# Mutating an antibody Fv against NapD

Our target is the chaperone NapD, from Pseudomonadota: MNIAGVLIHSLPGSTETVKHSLTTLPGVEVHAVSADGRMVVTVEGESADALADAFRGFNNMSGVLSAAMVYHHFDSDSGQET

Our starting antibody Fv, numbered sequentially along each chain: VH: QVQLVQSGAEVKKPGSSVKVSCKASGGSINDLAISWVRQAPGQGLEWMGWIIPIFGMPNYAQKFQGRVIITADESSNTAYMELNSLKSEDTAVYYCAKIKSRLIENGGIAGLSALDIWGQGTMVTVSS VL: DIVLTQTPLSLPVSLGDQASISCRSSQSLVTSNGKTNLHWYLQKPGQSPKLLIYKVSNRASGVPDRFSGSGSGTDFTLKISRVEAEDLGVYFCSQYDPTPPYTFGAGTKLELK

Backbone model:
Amino acid sequence: MNIAGVLIHSLPGSTETVKHSLTTLPGVEVHAVSADGRMVVTVEGESADALADAFRGFNNMSGVLSAAMVYHHFDSDSGQET
Amino acid sequence: QVQLVQSGAEVKKPGSSVKVSCKASGGSINDLAISWVRQAPGQGLEWMGWIIPIFGMPNYAQKFQGRVIITADESSNTAYMELNSLKSEDTAVYYCAKIKSRLIENGGIAGLSALDIWGQGTMVTVSS
Amino acid sequence: DIVLTQTPLSLPVSLGDQASISCRSSQSLVTSNGKTNLHWYLQKPGQSPKLLIYKVSNRASGVPDRFSGSGSGTDFTLKISRVEAEDLGVYFCSQYDPTPPYTFGAGTKLELK
């Protein structure tokens, strides 16, 4: 299993739009949203590269001020990366 | 199994503060997500806020923003809820509760949902 | 805020009766990823609430199979197939949309006739 926990902070007024955009992405789940626009997000994927790509996508998302990886777990079995 | 034990009942004057503790056993507080809910006498349940310690992230209901501080302390394995500027309408039983979640290998949580384990409650009475 | 309306507010029963409690949401609880965070709690007199049903229909650990939950969208139901004395108390529905707040219904008191 390859999973990352990400803390996203959205612009004021963009929180619902950002939340909706995140929930449409494969392997992404929004677990919590604070009143000031911070979001607890996990992303699951097939490889470390897939998670890195998703994380870069968060940083480029309209309405996102920042995305920070808080934890990650990558499967040590390299055969799962193909 | 995780258990939550809260501090004892308190009687407070208007304008003062109360800090209720919620000690976890059977697991580390840093592996949990903790919610605070209150119940005024004869009334329903009102969510106050939560904390997810691994994200360093408290979150407060808008009604309590600016008056409530929710923290967690790993060394004592205890969560705290502090409510400031108390009014008579703050008289209630205050509960801490664990949010049901999936623990991620190497630390981390996901899948936050229901409140599956509740503390015994702490009665806070605010009277002049 | 999402408002949860429970009916009835009081439900008098005899032991052995079937009981049914409704929870209606002011808006759909189905999120864009298909999840529904609608939960049920029982609070017995003098006790903390206890989780009965999570995510519409899943029984919490130790909850007897006479309890069942169902529903979708805005309309949800908790059923008790045969009421026992230990089932008496106040039942709350609740919802969690990851956007605040976490909200509760006003409660339904299950009590003896």

Let's look at the site. The heavy chain lies against NapD's strands, with Phe55 on a largely hydrophobic patch around the target's Val40, Val70 and Tyr71. The light chain meets the strand running from NapD's Glu29 to Val33, and the helix bearing its Lys19 and Thr23.

Nothing here is measured: the structures are predictions, and each effect on binding reflects a model's judgment of the interface. Every trial builds on the running best and is compared with it.

## Trial 1: arginine in place of heavy-chain Gly107, alanine in place of heavy-chain Leu112, aspartate in place of light-chain Ser32

With these three mutations, the modelled interaction gets weaker. Beforehand, Gly107 grazes NapD's Tyr71, Leu112 rests on its His31, and Ser32 hydrogen-bonds to its Thr23. The variant cannot be placed reliably, so lost packing or an awkward new charge are only guesses.

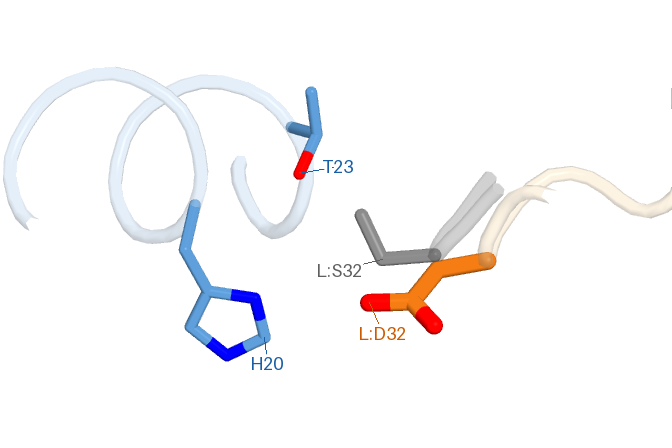
Aspartate in place of light-chain Ser32, overlaid on the earlier pose near NapD's His20 and Thr23, with the old side chain gray, the new one orange and target residues blue. Dashes in these pictures mark polar contacts in a single prediction; only those that persist from model to model count as bonds in the text.

## Trial 2: alanine in place of heavy-chain Pro58, lysine in place of light-chain Asn33

This pair is predicted to be advantageous. Asn33 only brushes NapD's Glu29, whereas lysine hydrogen-bonds to the backbone of its Thr23 and Leu25. Exposed carbonyls at a helix's end suit a long, positive side chain, which may explain the gain. Position 58 stays peripheral, though we cannot exclude a contribution. We carry both forward.

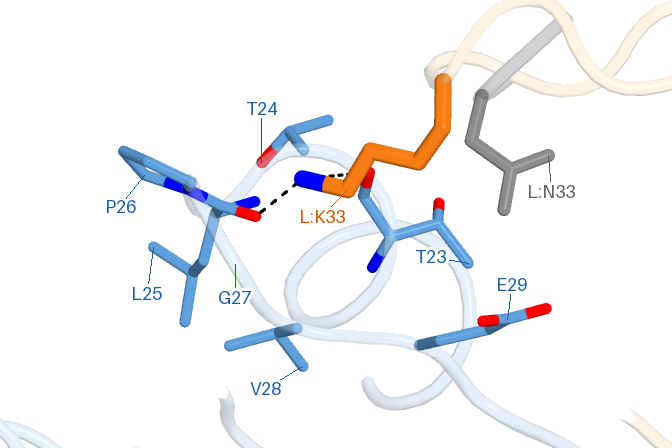
Lysine in place of light-chain Asn33, beside NapD's Thr23 through Glu29.

## Trial 3: serine in place of heavy-chain Asn59, isoleucine in place of heavy-chain Arg102, phenylalanine in place of light-chain Tyr96

The modelled interaction gets much weaker. In the running best, Asn59 contacts NapD's Ser34, Arg102 forms a salt bridge with its Glu44, and Tyr96 hydrogen-bonds to its His31 backbone. Isoleucine lacks the charge and phenylalanine the hydroxyl, but no dependable pose emerges to show which matters.

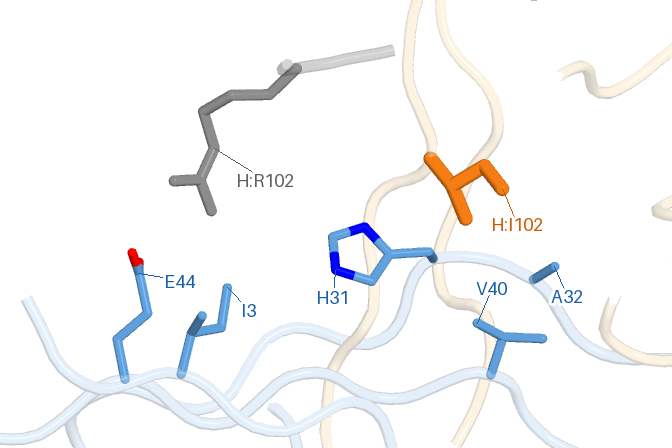
Isoleucine in place of heavy-chain Arg102, overlaid on the earlier pose near NapD's Ile3, His31 and Glu44.

## Trial 4: tyrosine in place of heavy-chain Arg102, threonine in place of light-chain Ser32

Together these are predicted to be severely damaging, leaving the binding geometry uncertain. Ser32 now only skims NapD's Thr23, and threonine keeps its hydroxyl. Losing the charge opposite the target's Glu44 seems the likelier cause.

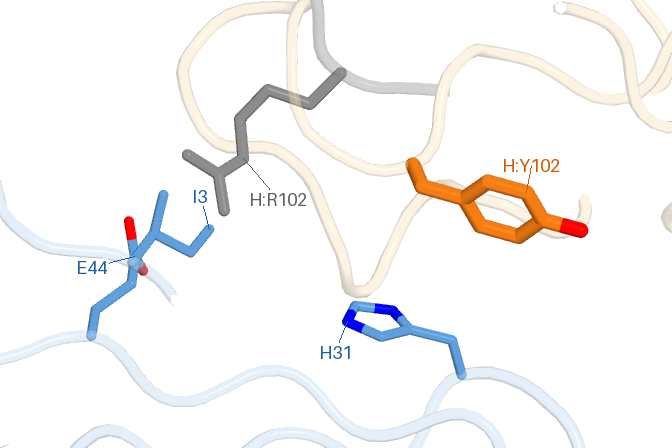
Tyrosine in place of heavy-chain Arg102, overlaid on the earlier pose near NapD's Ile3, His31 and Glu44.

## Trial 5: valine in place of both heavy-chain Ile52 and Ile104

Two small trims make the modelled interaction far weaker. Ile52 lightly touches NapD's Ala32 and Val40, while Ile104 nestles against its Ile3, Tyr71 and His73. Valine is one carbon shorter and may not reach, although we have no trustworthy pose to check.

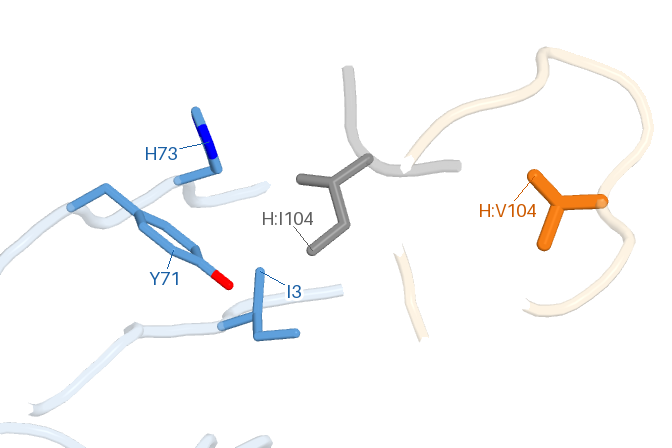
Valine in place of heavy-chain Ile104, overlaid on the earlier pose near NapD's Ile3, Tyr71 and His73.

## Trial 6: glutamine in place of heavy-chain Phe55, aspartate in place of heavy-chain Gly108

The prediction is heavy damage, with no settled pose. Phe55 covers NapD's Gly5, Val6, Leu7, Val40, Val70 and Tyr71, a greasy surface that a polar amide would probably suit poorly. Aspartate also adds charge where Gly108 grazes the target's Tyr71.

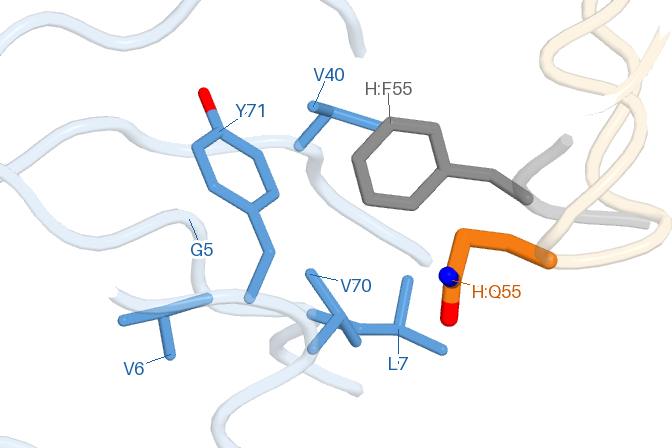
Glutamine in place of heavy-chain Phe55, with NapD's Leu7, Val40, Val70 and Tyr71.

## Trial 7: arginine in place of heavy-chain Asn106, phenylalanine in place of light-chain Tyr96, lysine in place of light-chain Pro98

Here the modelled interaction weakens sharply. Asn106 has little contact with NapD's His73, but Tyr96 bonds to its His31 backbone, and Pro98 sits on its Val30 and His31 while pairing backbones with its Val33. Disturbing this strand contact is a plausible cause, though the new pose is unresolved.

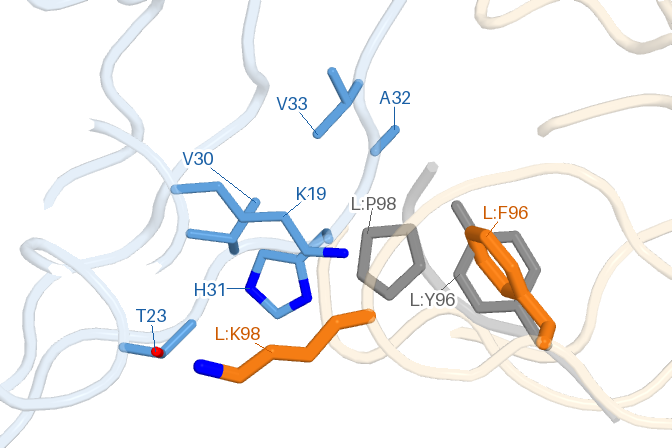
Lysine and phenylalanine in place of light-chain Pro98 and Tyr96, overlaid on the earlier pose along NapD's Val30 through Val33.

## Trial 8: leucine in place of heavy-chain Phe55, tyrosine in place of heavy-chain Arg102

This combination is predicted to be very damaging. Leucine offers NapD's hydrophobic patch less surface than the ring does, and tyrosine cannot form the salt bridge to its Glu44. Without a credible pose, either could be responsible.

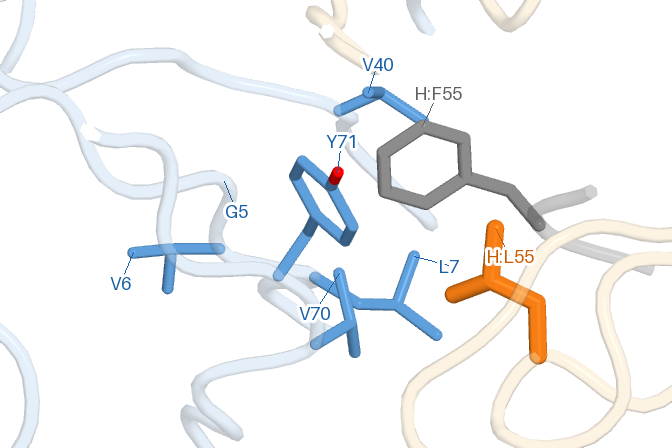
Leucine in place of heavy-chain Phe55, with NapD's Leu7, Val40, Val70 and Tyr71.

## Trial 9: isoleucine in place of heavy-chain Phe55, aspartate in place of heavy-chain Asn106

Again the modelled interaction gets far weaker and the placement is doubtful. Branched isoleucine may fit the patch around NapD's Val40 less well than a flat ring. The new charge at position 106, previously just brushing the target's His73, could also cost something.

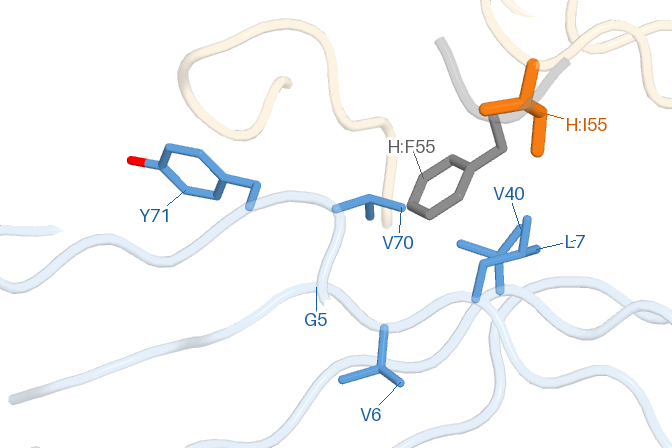
Isoleucine in place of heavy-chain Phe55, with NapD's Leu7, Val40, Val70 and Tyr71.

## Trial 10: methionine in place of heavy-chain Phe55, phenylalanine in place of light-chain Pro98

These mutations are predicted to be damaging. Flexible methionine replaces the ring on NapD's hydrophobic patch, and a bulky ring replaces the compact proline against its Val30 and His31. No reliable pose results, so hydrophobicity alone seems insufficient at one or both sites.

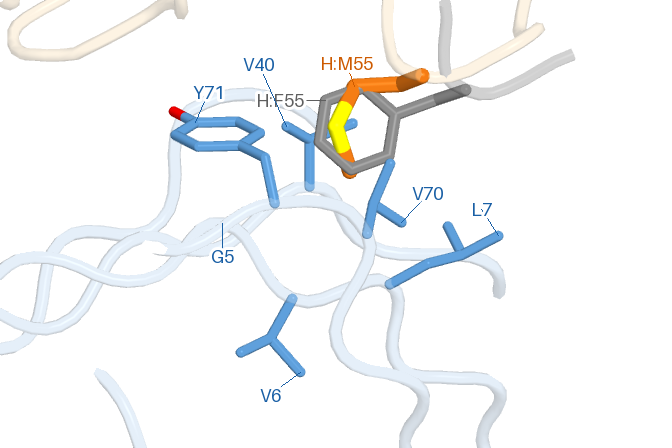
Methionine in place of heavy-chain Phe55, with NapD's Leu7, Val40, Val70 and Tyr71.

## Trial 11: alanine in place of heavy-chain Arg102, leucine in place of heavy-chain Ile109, tyrosine in place of heavy-chain Gly111

The modelled interaction becomes much weaker, with no convincing pose. Alanine gives up the salt bridge to NapD's Glu44. Leucine could in principle keep Ile109's backbone bond to the target's Tyr71, but tyrosine may crowd the spot where Gly111 skims its Glu29 and His31.

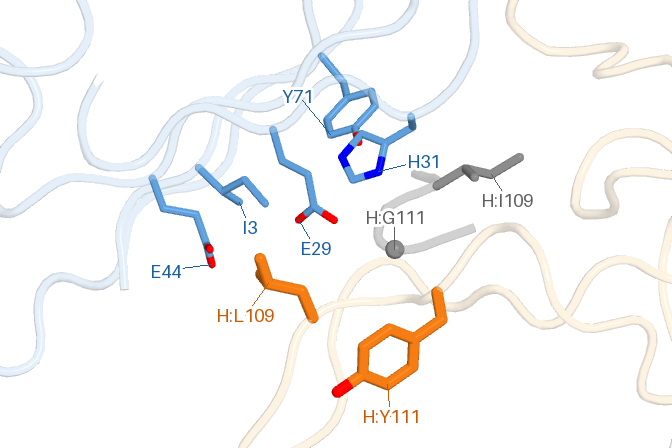
Leucine and tyrosine in place of heavy-chain Ile109 and Gly111, overlaid on the earlier pose near NapD's Glu29, His31 and Tyr71.

## Trial 12: tyrosine in place of heavy-chain Phe55, serine in place of light-chain Thr99

The modelled interaction gets stronger, and we keep both mutations. Tyr55 still lies on NapD's Val40 and Val70 and adds a backbone hydrogen bond to its Arg38. Where Thr99 bonds to the target's Lys19, serine rests against that lysine and bonds to its Glu16.

Notice that the pose shifts. Heavy-chain Trp50 and Ala110 gain packing, while Leu112's packing, Ile109's backbone bond and Arg102's salt bridge disappear. So that bridge is dispensable in this arrangement, and the benefit may come from the overall reseating.

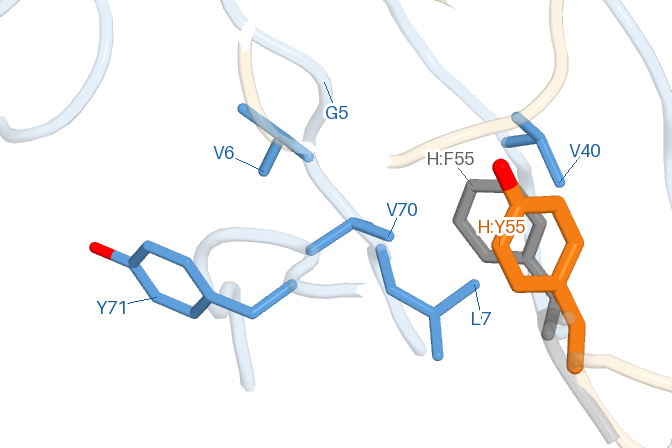
Tyrosine in place of heavy-chain Phe55, with NapD's Leu7, Val40, Val70 and Tyr71.

## Trial 13: lysine in place of heavy-chain Arg102, tyrosine in place of heavy-chain Ile104, valine in place of heavy-chain Ile109

This trio is predicted to be advantageous and joins the running best. In the shifted pose, all three old residues make only glancing contacts. Now Tyr104 spreads across NapD's Ile3, Tyr71, His73, Ser78 and Gly79, and Lys102 meets its Gly79, while Val109 remains marginal. Heavy-chain Ser101 also gains a backbone bond to the target's Thr82. Engaging this C-terminal tail probably helps, but we cannot credit one mutation.

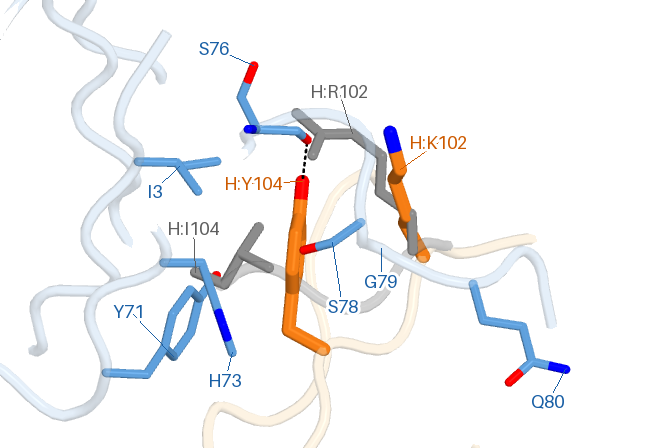
Tyrosine and lysine in place of heavy-chain Ile104 and Arg102, with NapD's Ile3, Tyr71, His73 and Gly79.

## Trial 14: phenylalanine in place of both heavy-chain Tyr55 and Tyr104

Removing two hydroxyls makes the modelled interaction far weaker. Position 55 keeps NapD's Val40 and picks up its Val70, but loses its Leu7 and the backbone bond to its Arg38. Position 104 retains only the target's Tyr71 and Gly79. One or both hydroxyls may help seat the rings.

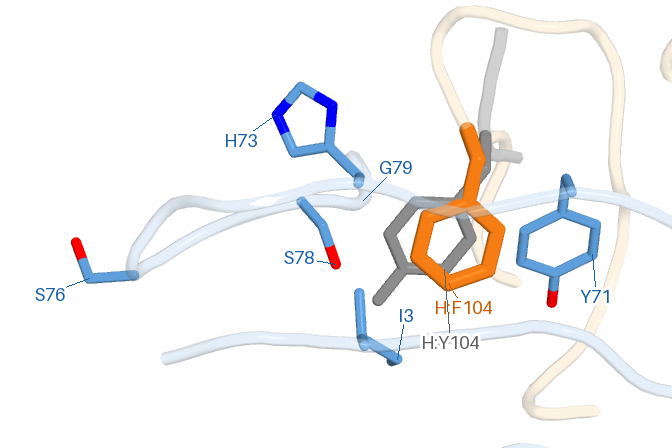
Phenylalanine in place of heavy-chain Tyr104, with NapD's Ile3, Tyr71, His73 and Gly79.

## Trial 15: arginine in place of heavy-chain Gly107, aspartate in place of light-chain Pro101

The modelled interaction gets much stronger, and both mutations stay. Neither old residue has a steady contact; arginine just grazes NapD's Val70 and Tyr71, and aspartate its Val33. That hardly explains the gain, so the effect may be indirect. Heavy-chain Asn59, Lys98 and Glu105 gain contacts with the target's Ala35, Thr82 and Tyr71, respectively, while some around its Ser34 and Ala35 are lost. Remember that this arginine also appears in trial 1, with different companions and the opposite outcome.

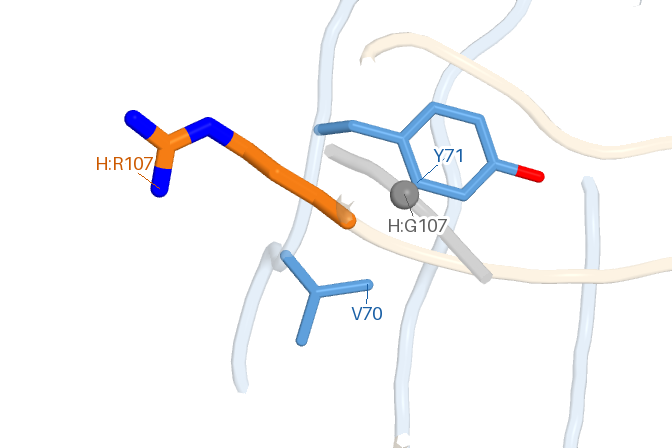
Arginine in place of heavy-chain Gly107, beside NapD's Val70 and Tyr71.

## Trial 16: tryptophan in place of heavy-chain Asn106, phenylalanine in place of heavy-chain Leu112

The larger side chains are predicted to be damaging. Asn106 brushes NapD's Gln80, but tryptophan finds no steady partner. Phe112 presses on the target's Ala32, which leucine only skims, and light-chain Pro98 loses that same contact. Perhaps the ring displaces it, despite extra packing by heavy-chain Trp50 and Met57.

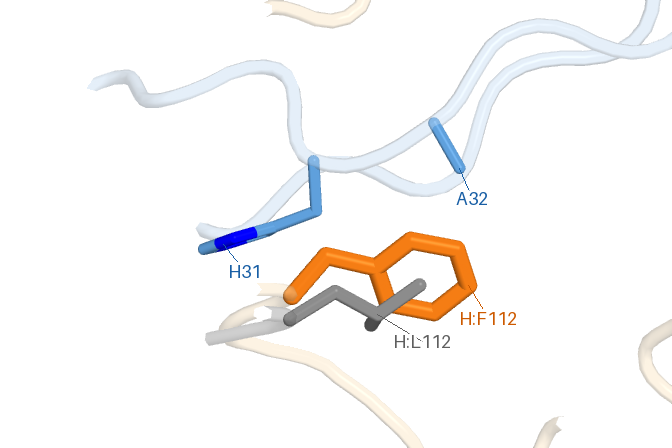
Phenylalanine in place of heavy-chain Leu112, beside NapD's His31 and Ala32.

## Trial 17: lysine in place of heavy-chain Gly108, asparagine in place of light-chain Ser99

With this pair, the modelled interaction gets weaker. Lysine turns a glancing contact with NapD's Tyr71 into packing, and asparagine keeps the bond to its Glu16 while adding a backbone bond to its Lys19. However, heavy-chain Lys102 and Ala110 lose the target's Gly79 and His31. Those losses may outweigh the local gains.

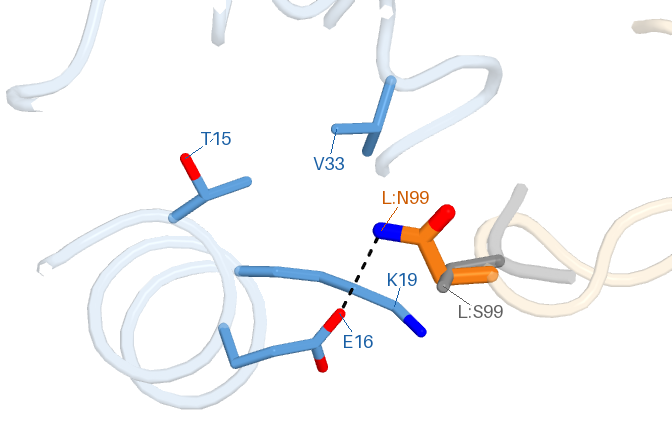
Asparagine in place of light-chain Ser99, with NapD's Thr15, Glu16, Lys19 and Val33.

## What NapD asks of a binder

The best design comes from trial 15, with a confidently modelled interface predicted to be far stronger than the starting one: VH: QVQLVQSGAEVKKPGSSVKVSCKASGGSINDLAISWVRQAPGQGLEWMGWIIPIYGMANYAQKFQGRVIITADESSNTAYMELNSLKSEDTAVYYCAKIKSKLYENRGVAGLSALDIWGQGTMVTVSS VL: DIVLTQTPLSLPVSLGDQASISCRSSQSLVTSKGKTNLHWYLQKPGQSPKLLIYKVSNRASGVPDRFSGSGSGTDFTLKISRVEAEDLGVYFCSQYDPSPDYTFGAGTKLELK

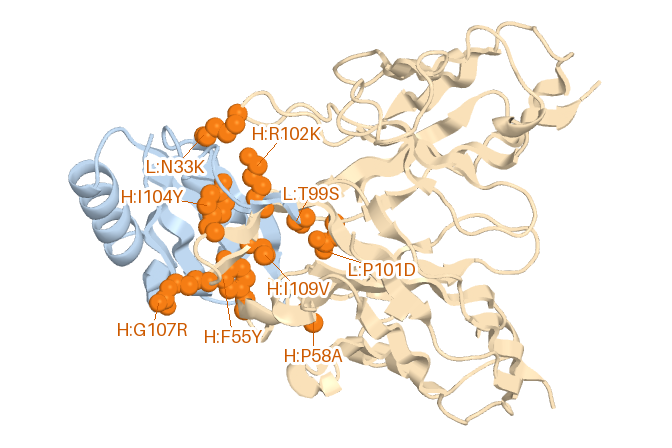
The final complex, with NapD pale blue, the antibody pale orange and side chains that differ from the start as orange spheres.

In the heavy chain, the predictions favor tyrosine at 55, over NapD's Leu7, Val40 and Val70, and tyrosine at 104, against its Ile3, Tyr71 and His73. They also favor a loop that grips the target's tail, with Lys100 pairing with its Glu81, Lys102 resting alongside, and Ser101 and Leu103 bonding backbone to backbone.

In the light chain, they favor lysine at 33 for NapD's backbone carbonyls, serine at 99 for its Glu16, and the original Tyr96 and Pro98 along its strand. Lys35 and Asp97 complement the target's Glu29 and Lys19. Heavy-chain Arg107 and light-chain Asp101 are favored as a pair, for unclear reasons.

Since every trial combines mutations, our cautions are tentative. The predictions favor avoiding non-aromatic residues at heavy-chain 55, uncharged ones at 102, loss of both tyrosine hydroxyls at 55 and 104, and extra bulk at 108, 111 or 112.